Researcher: A tyrosine flanked by arginines marks the site on this target, a WGR domain-containing protein from Planctomycetia.

The target sequence is MDDRLVVVFEAHHPDRDHHRWYEMAVGRDLFDHWMMTIRYGRIGQPGQQRRYTAVDPDALRAIIRAHLLRRLSAPRRIGCAYRLASCMCATELDLSWLPEDVIERFERSPLSGPER

The starting design, an 86-residue minibinder, is QEKLSAAEKEMFKELEKAWEVLDEKYKEQLKKLKKKGASDEEIDKLEDKFEQIGDEVIVMIISENRGPSSKIYLPIEPFPFPPFLQ

Predicted complex (target, then binder):
Amino acid sequence: MDDRLVVVFEAHHPDRDHHRWYEMAVGRDLFDHWMMTIRYGRIGQPGQQRRYTAVDPDALRAIIRAHLLRRLSAPRRIGCAYRLASCMCATELDLSWLPEDVIERFERSPLSGPER
Amino acid sequence: QEKLSAAEKEMFKELEKAWEVLDEKYKEQLKKLKKKGASDEEIDKLEDKFEQIGDEVIVMIISENRGPSSKIYLPIEPFPFPPFLQ
């Protein structure tokens, strides 16, 4: 498993002990197909995991967009926003998996920086 | 590069409507938990459950709108499919 892109978000409620994480990883599987893995849950716990694979990369891009949009809708449901904690890519081209019109809408987490 | 097609825009509108229904059900159950004095851990478990349901909604709508040529394969993870969306 070789991750080409890993994006991590964190959501911290200002008034409750409610701290969640969300990771999206895009890479190749053993058959050289594109795969996207999400992991999420309460910070400090292993959480849940789900994998998507697609022969058609445009189908995977649609799934990626949907999951990012779902993160952006968090305030209406949990009362706090997911913020971008880190983004790592193997090459500059791997950033193209992320729809720019969606990813630019996230604020960065003050607890994380690109060099951490 | 090119933005969403008209069909893709309609698909994402359908997805947003499904999320609105799901979020209302989540808020309803959250209200019940808060009235029972549920812990933050119990609330996080409810959130995990609804995140899993939301993941299935994404797969269902995208698979339905892109047709069989797109072939989205979901690796099997052990969890029951929630019936309240169908």

How does it sit?

Modeller: All structures and binding effects here are computed, and none is measured. The binder's first helix lies along the target helix carrying Ala66 and Arg70. Its second helix spans that helix and the strands bearing Tyr40 and Arg50, and the following loop runs beside target Thr53.

Researcher: What happens with the binder replacements L22D and I58L?

Modeller: The design scores level with the baseline, our best so far, which stays. Binder position 22 only grazes target Arg70 as either residue. Leu58 keeps the isoleucine's contacts with target Ala66 and His67 and adds Ile63, so either hydrophobic shape seems to fit.

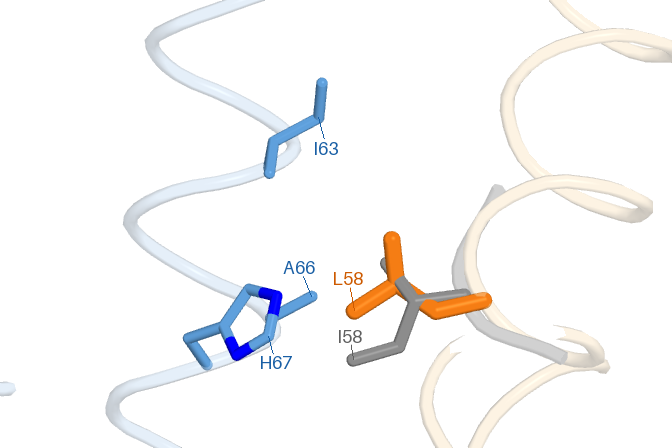
I58L beside target Ile63, Ala66 and His67, with the old side chain gray, the new one orange and target residues blue. Dashes in these pictures mark polar contacts in a single prediction; a bond that most other predictions lack is treated as absent in the text.

Researcher: And Q52I with L74W?

Modeller: Predicted affinity is essentially unchanged. Binder position 52 gives up its hydrogen bond to target Gln48, and Trp74 only skims target Tyr52, where the leucine rested. Neither original contact appears essential.

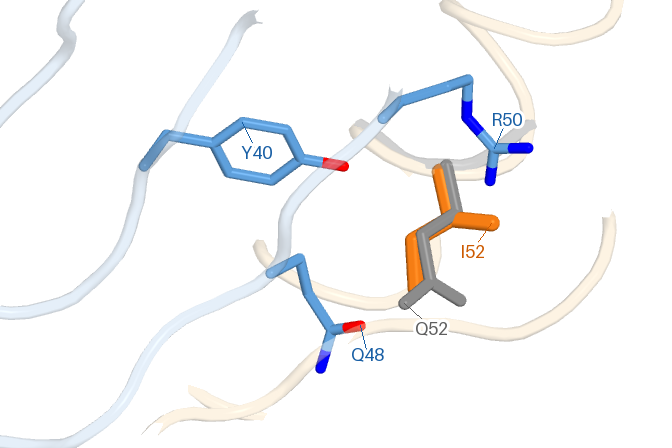
Q52I with target Tyr40, Gln48 and Arg50.

Researcher: What about F12Q, E47W and I58Q?

Modeller: That trial scores far below the baseline. Binder Phe12 covers target Ala62, Arg65, Ala66 and Leu69, whereas glutamine hardly reaches Leu69. Trp47 adds contact with target Tyr82 but loses the glutamate's salt bridge to Arg20 and hydrogen bond to His18. Gln58 hydrogen-bonds to target His67, yet puts a polar group against Ala66. Lost hydrophobic cover is a plausible cause, though the replacements cannot be separated.

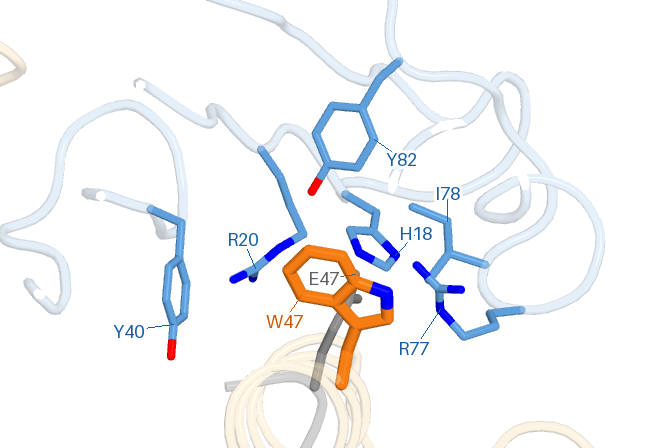
E47W among target His18, Arg20, Ile78 and Tyr82.

Researcher: How do L22I, Y26H and K34V fare?

Modeller: They match the baseline in silico. Binder Ile22 stays marginal, and His26 loosens the tyrosine's contact with target Arg77. Val34 removes a positive charge near target Arg16 but makes no lasting contact. Small gains and losses may cancel.

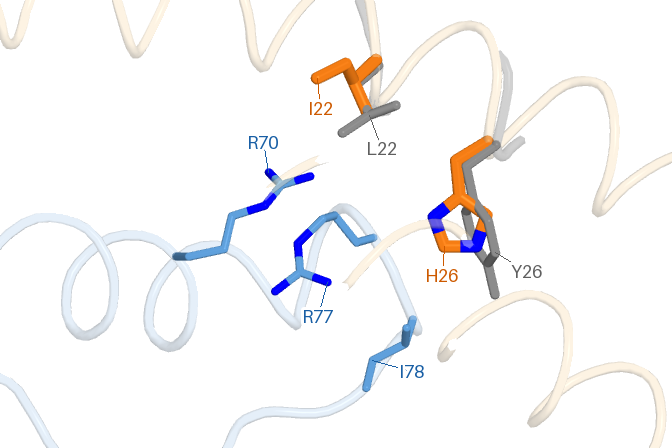
Y26H and L22I near target Arg70, Arg77 and Ile78.

Researcher: Suppose I62N accompanies L74W.

Modeller: The complex is predicted to be about as stable as before. Binder Asn62 keeps target Ile63 but loses Ala62, while Trp74 moves from target Tyr52 to Arg51. This edge of the hydrophobic patch apparently tolerates a polar residue.

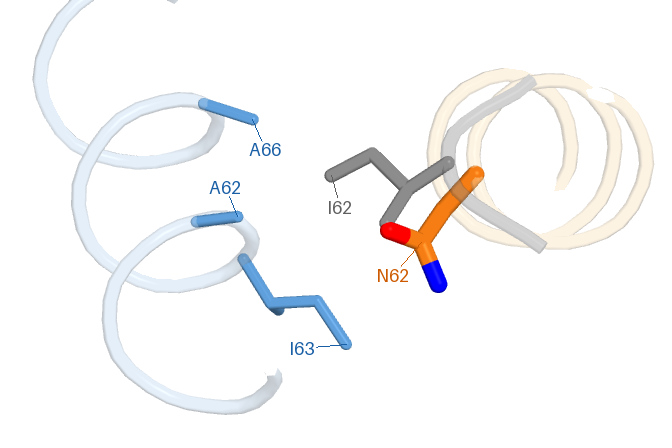
I62N beside target Ala62, Ile63 and Ala66.

Researcher: What do D44S, E47D and S70G do?

Modeller: Predicted affinity holds steady. Binder positions 44 and 47 both lose salt bridges to target Arg20, but Ser44 hydrogen-bonds to it and Asp47 retains the bond to target His18, which may be enough. Binder position 70 remains peripheral.

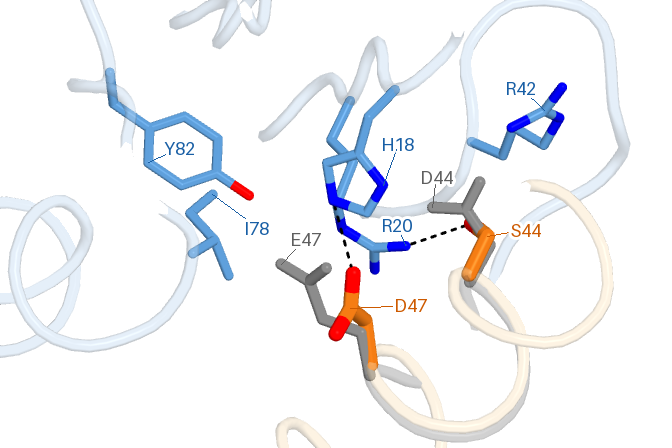
E47D and D44S near target His18, Arg20 and Arg42.

Researcher: And L15I with W19F?

Modeller: This pair outperforms the baseline in silico and is carried forward. Binder Ile15 rests on target Ala66, as the leucine does. Phe19 keeps the tryptophan's contacts with target Leu69 and Arg70 but leaves Ala66. Nearby, binder Glu16 gains contact with target Leu69, and binder Glu20 and Asp23 with target Arg76. The smaller ring may let the helices settle together, although neither replacement is tested alone.

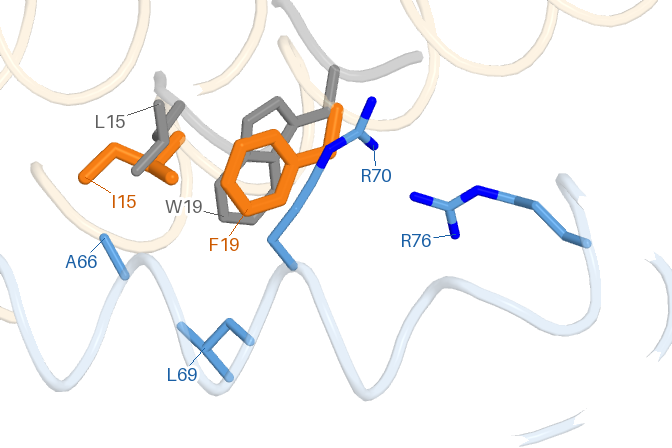
W19F and L15I against target Ala66, Leu69, Arg70 and Arg76.

Researcher: What comes of E20N, E51K and L74W?

Modeller: They are predicted to destabilize the complex, so the baseline stands. Binder Glu51 lies on target Tyr40 and forms salt bridges with Arg71 and Arg77. Lysine loses these and brings positive charge near target Arg20 and Arg42. Binder Asn20 lets go of target Arg76, and Trp74 makes only glancing contact. Since L74W also appears in neutral trials, the charge reversal is the likeliest cause.

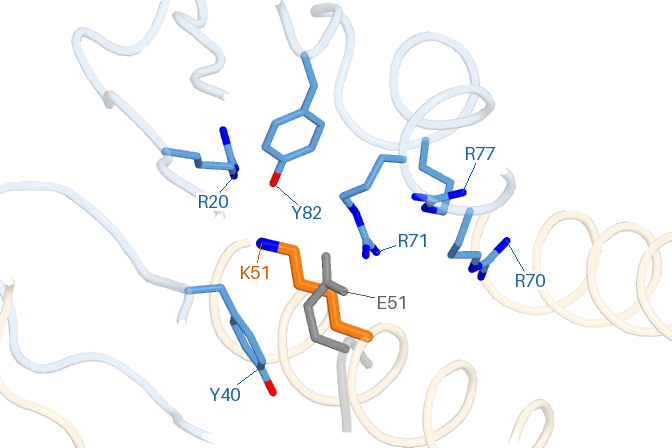
E51K amid target Arg20, Tyr40, Arg71 and Arg77.

Researcher: How about F19D and F84D?

Modeller: Predicted affinity decreases. Binder Asp19 forms a salt bridge with target Arg70, but the ring's packing against Leu69 and Arg70 disappears. Binder position 84 has no stable target contact either way. I infer that an ion pair is a poor substitute for nonpolar surface here, even beside an arginine.

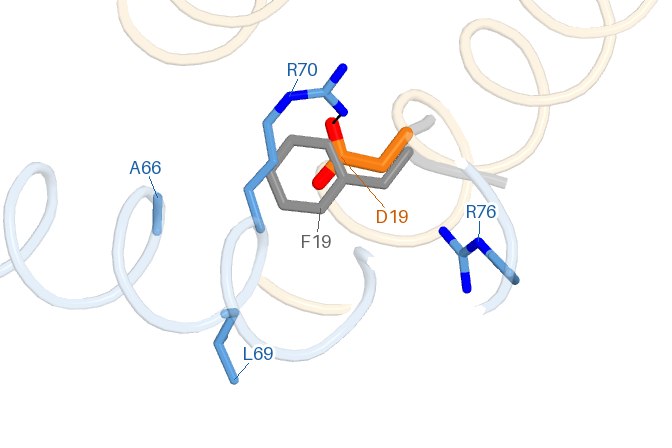
F19D facing target Leu69 and Arg70.

Researcher: And K34S with D55V?

Modeller: The design scores on a par with the baseline. Binder Ser34 removes the like charge near target Arg16 without forming a contact. Val55 still touches target Arg50 but loses the aspartate's salt bridge to it and its contact with His67, so that acid seems dispensable.

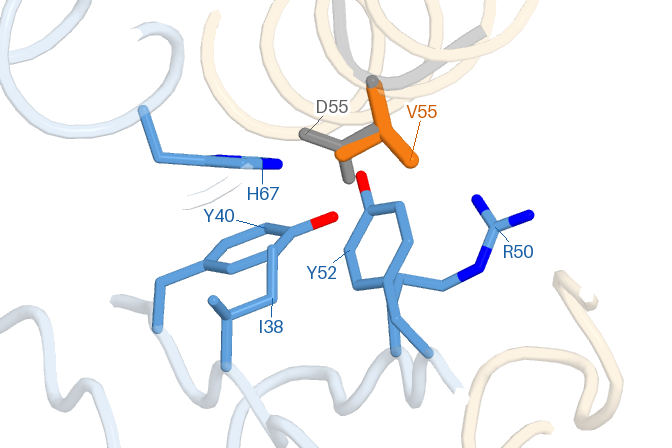
D55V near target Tyr40, Arg50 and His67.

Researcher: What is the result of F12R and E16I?

Modeller: They underperform in silico. Binder Arg12 loses the phenylalanine's hold on target Ala62 and Ala66 and sets its charge beside Arg65. Binder Ile16 no longer reaches target Leu69. Both trials that replace Phe12 fare poorly, suggesting its ring matters, though each includes other replacements.

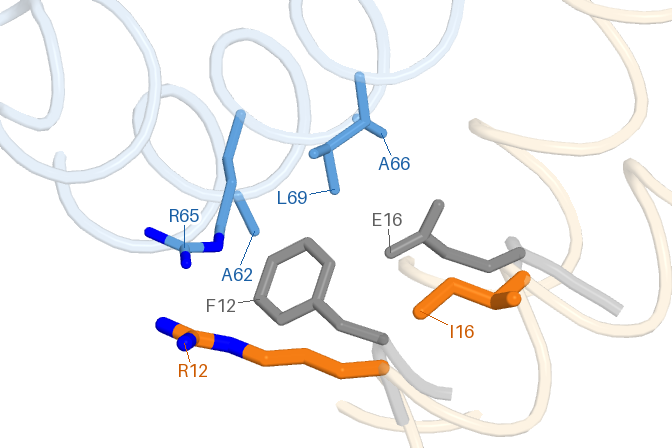
F12R and E16I along target Ala62, Arg65, Ala66 and Leu69.

Researcher: Where do E47Y, V59S and R66L leave the design?

Modeller: Predicted affinity stays about the same, although the binder shifts position. Its Tyr47 lies against target Arg20 and Ile78 without the glutamate's polar bonds. Ser59 largely releases target Tyr52, and Leu66 loses the salt bridge to target Asp56 while keeping Ala59. A new backbone hydrogen bond between binder Phe79 and target Gly47 may compensate.

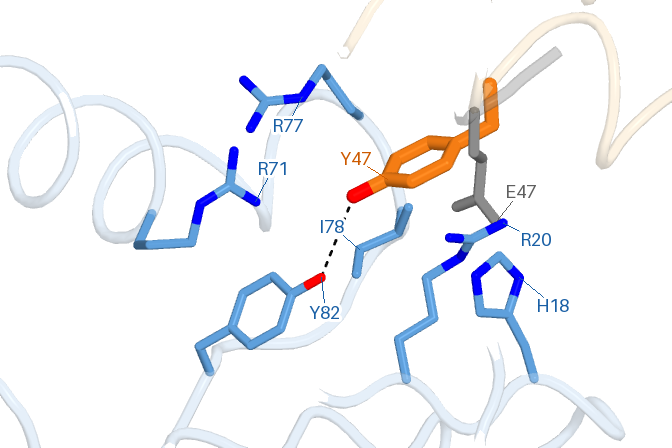
E47Y near target His18, Arg20 and Ile78.

Researcher: What about E51W with D55I?

Modeller: The pair is predicted to destabilize the complex greatly. Binder Trp51 contacts target Tyr22, Tyr40 and Arg71, but the salt bridges to Arg71 and Arg77 vanish. Binder Ile55 touches target Ile38, Tyr40 and Arg50, also giving up a salt bridge. With valine tolerated at 55 and the Lys51 design faring poorly, losing Glu51 is the stronger suspect: those arginines probably need a counter-charge.

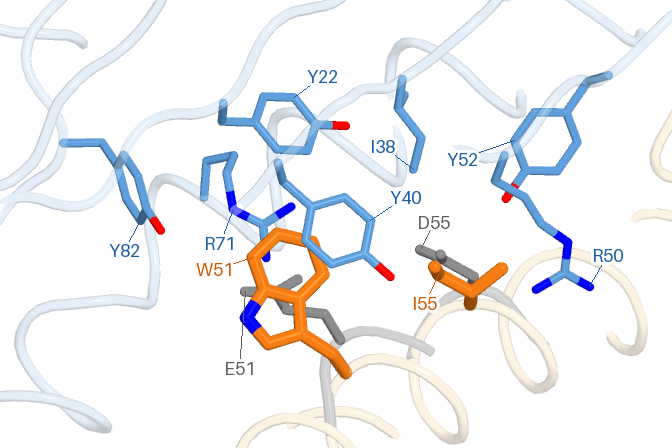
E51W and D55I among target Tyr22, Ile38, Tyr40, Arg50 and Arg71.

Researcher: How do E2R, K34Y and D55N compare?

Modeller: The design scores above the baseline and replaces it. Binder Arg2 ends the glutamate's unfavorable approach to target Asp101 and makes no lasting contact itself. Tyr34 replaces a like charge beside target Arg16 with packing and a hydrogen bond. Asn55 trades the salt bridge to target Arg50 for a hydrogen bond to Tyr40, keeping His67. Designs with valine or serine at 34 show no gain, so the tyrosine may offer more than charge removal, but any of these replacements could contribute.

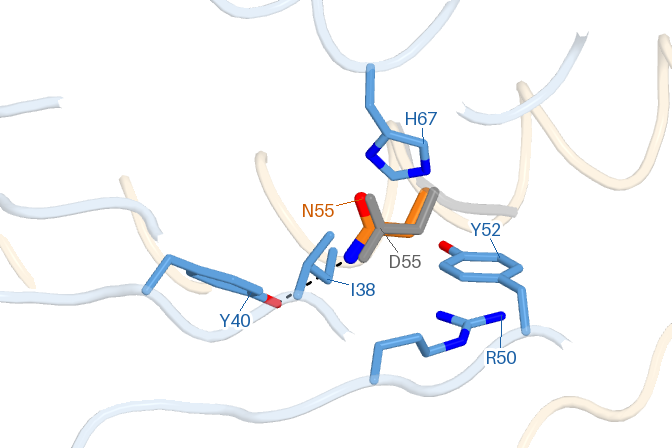
D55N with target Tyr40, Arg50 and His67.

Researcher: And E20D with L74K?

Modeller: Predicted affinity barely moves. Binder Asp20 turns a faint contact with target Arg76 into a salt bridge, while Lys74 loses the leucine's packing on target Arg50 and Tyr52. The effects may offset each other.

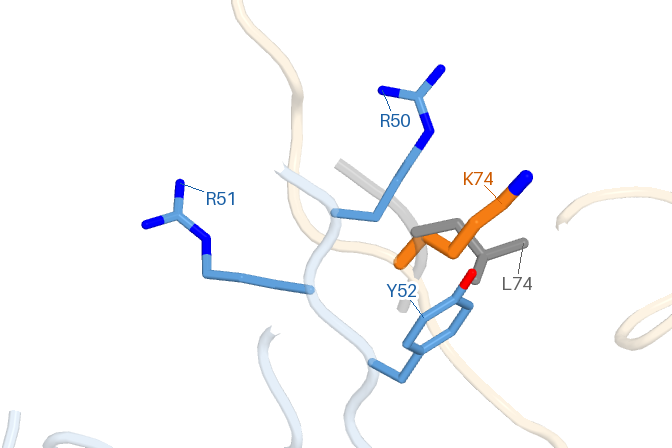
L74K beside target Arg50, Arg51 and Tyr52.

Researcher: What do K27L and R66F bring?

Modeller: They score even with the baseline, which is kept. Binder Leu27 settles against target Arg77, which the lysine only brushes. Phe66 exchanges the salt bridge to target Asp56 for contact with Ala62, retaining Asp58 and Ala59. The added packing yields no evident benefit.

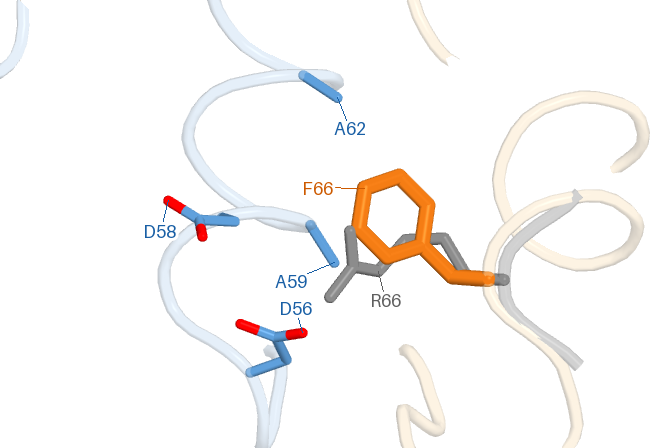
R66F over target Asp56, Asp58, Ala59 and Ala62.

Researcher: Which design is best overall?

Modeller: The one carrying E2R, L15I, W19F, K34Y and D55N. It outperforms the starting design in silico, and its interface is predicted with confidence.

Its sequence is QRKLSAAEKEMFKEIEKAFEVLDEKYKEQLKKLYKKGASDEEIDKLEDKFEQIGNEVIVMIISENRGPSSKIYLPIEPFPFPPFLQ

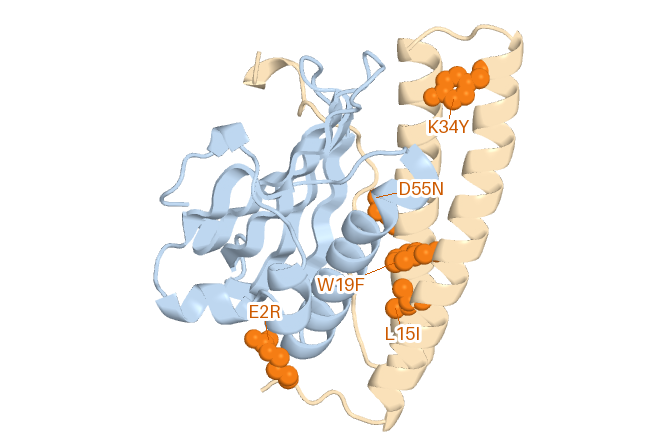
The final complex, with the target pale blue, the binder pale orange and side chains that differ from the start as orange spheres.

Researcher: What does this target want from a binder?

Modeller: The predictions favor hydrophobic cover on the target helix from Ala62 to Arg70, supplied by aromatic rings at binder positions 12 and 19 and aliphatic side chains at 15 and 58. They also favor acids facing the target's arginines, especially binder Glu51 at Arg71 and Arg77. Binder Asp23 likewise pairs with target Arg70, Arg76 and Arg77, though it is never varied. The best design adds a tyrosine at 34 against target Arg16 and an asparagine at 55 bonded to target Tyr40, while binder positions 22, 52, 66 and 74 appear permissive.

The predictions argue against charged residues at binder positions 12 and 19, glutamine at 12, and lysine or tryptophan at 51. Extra packing or a new salt bridge seems to help little when it displaces the chemistry that part of the target needs.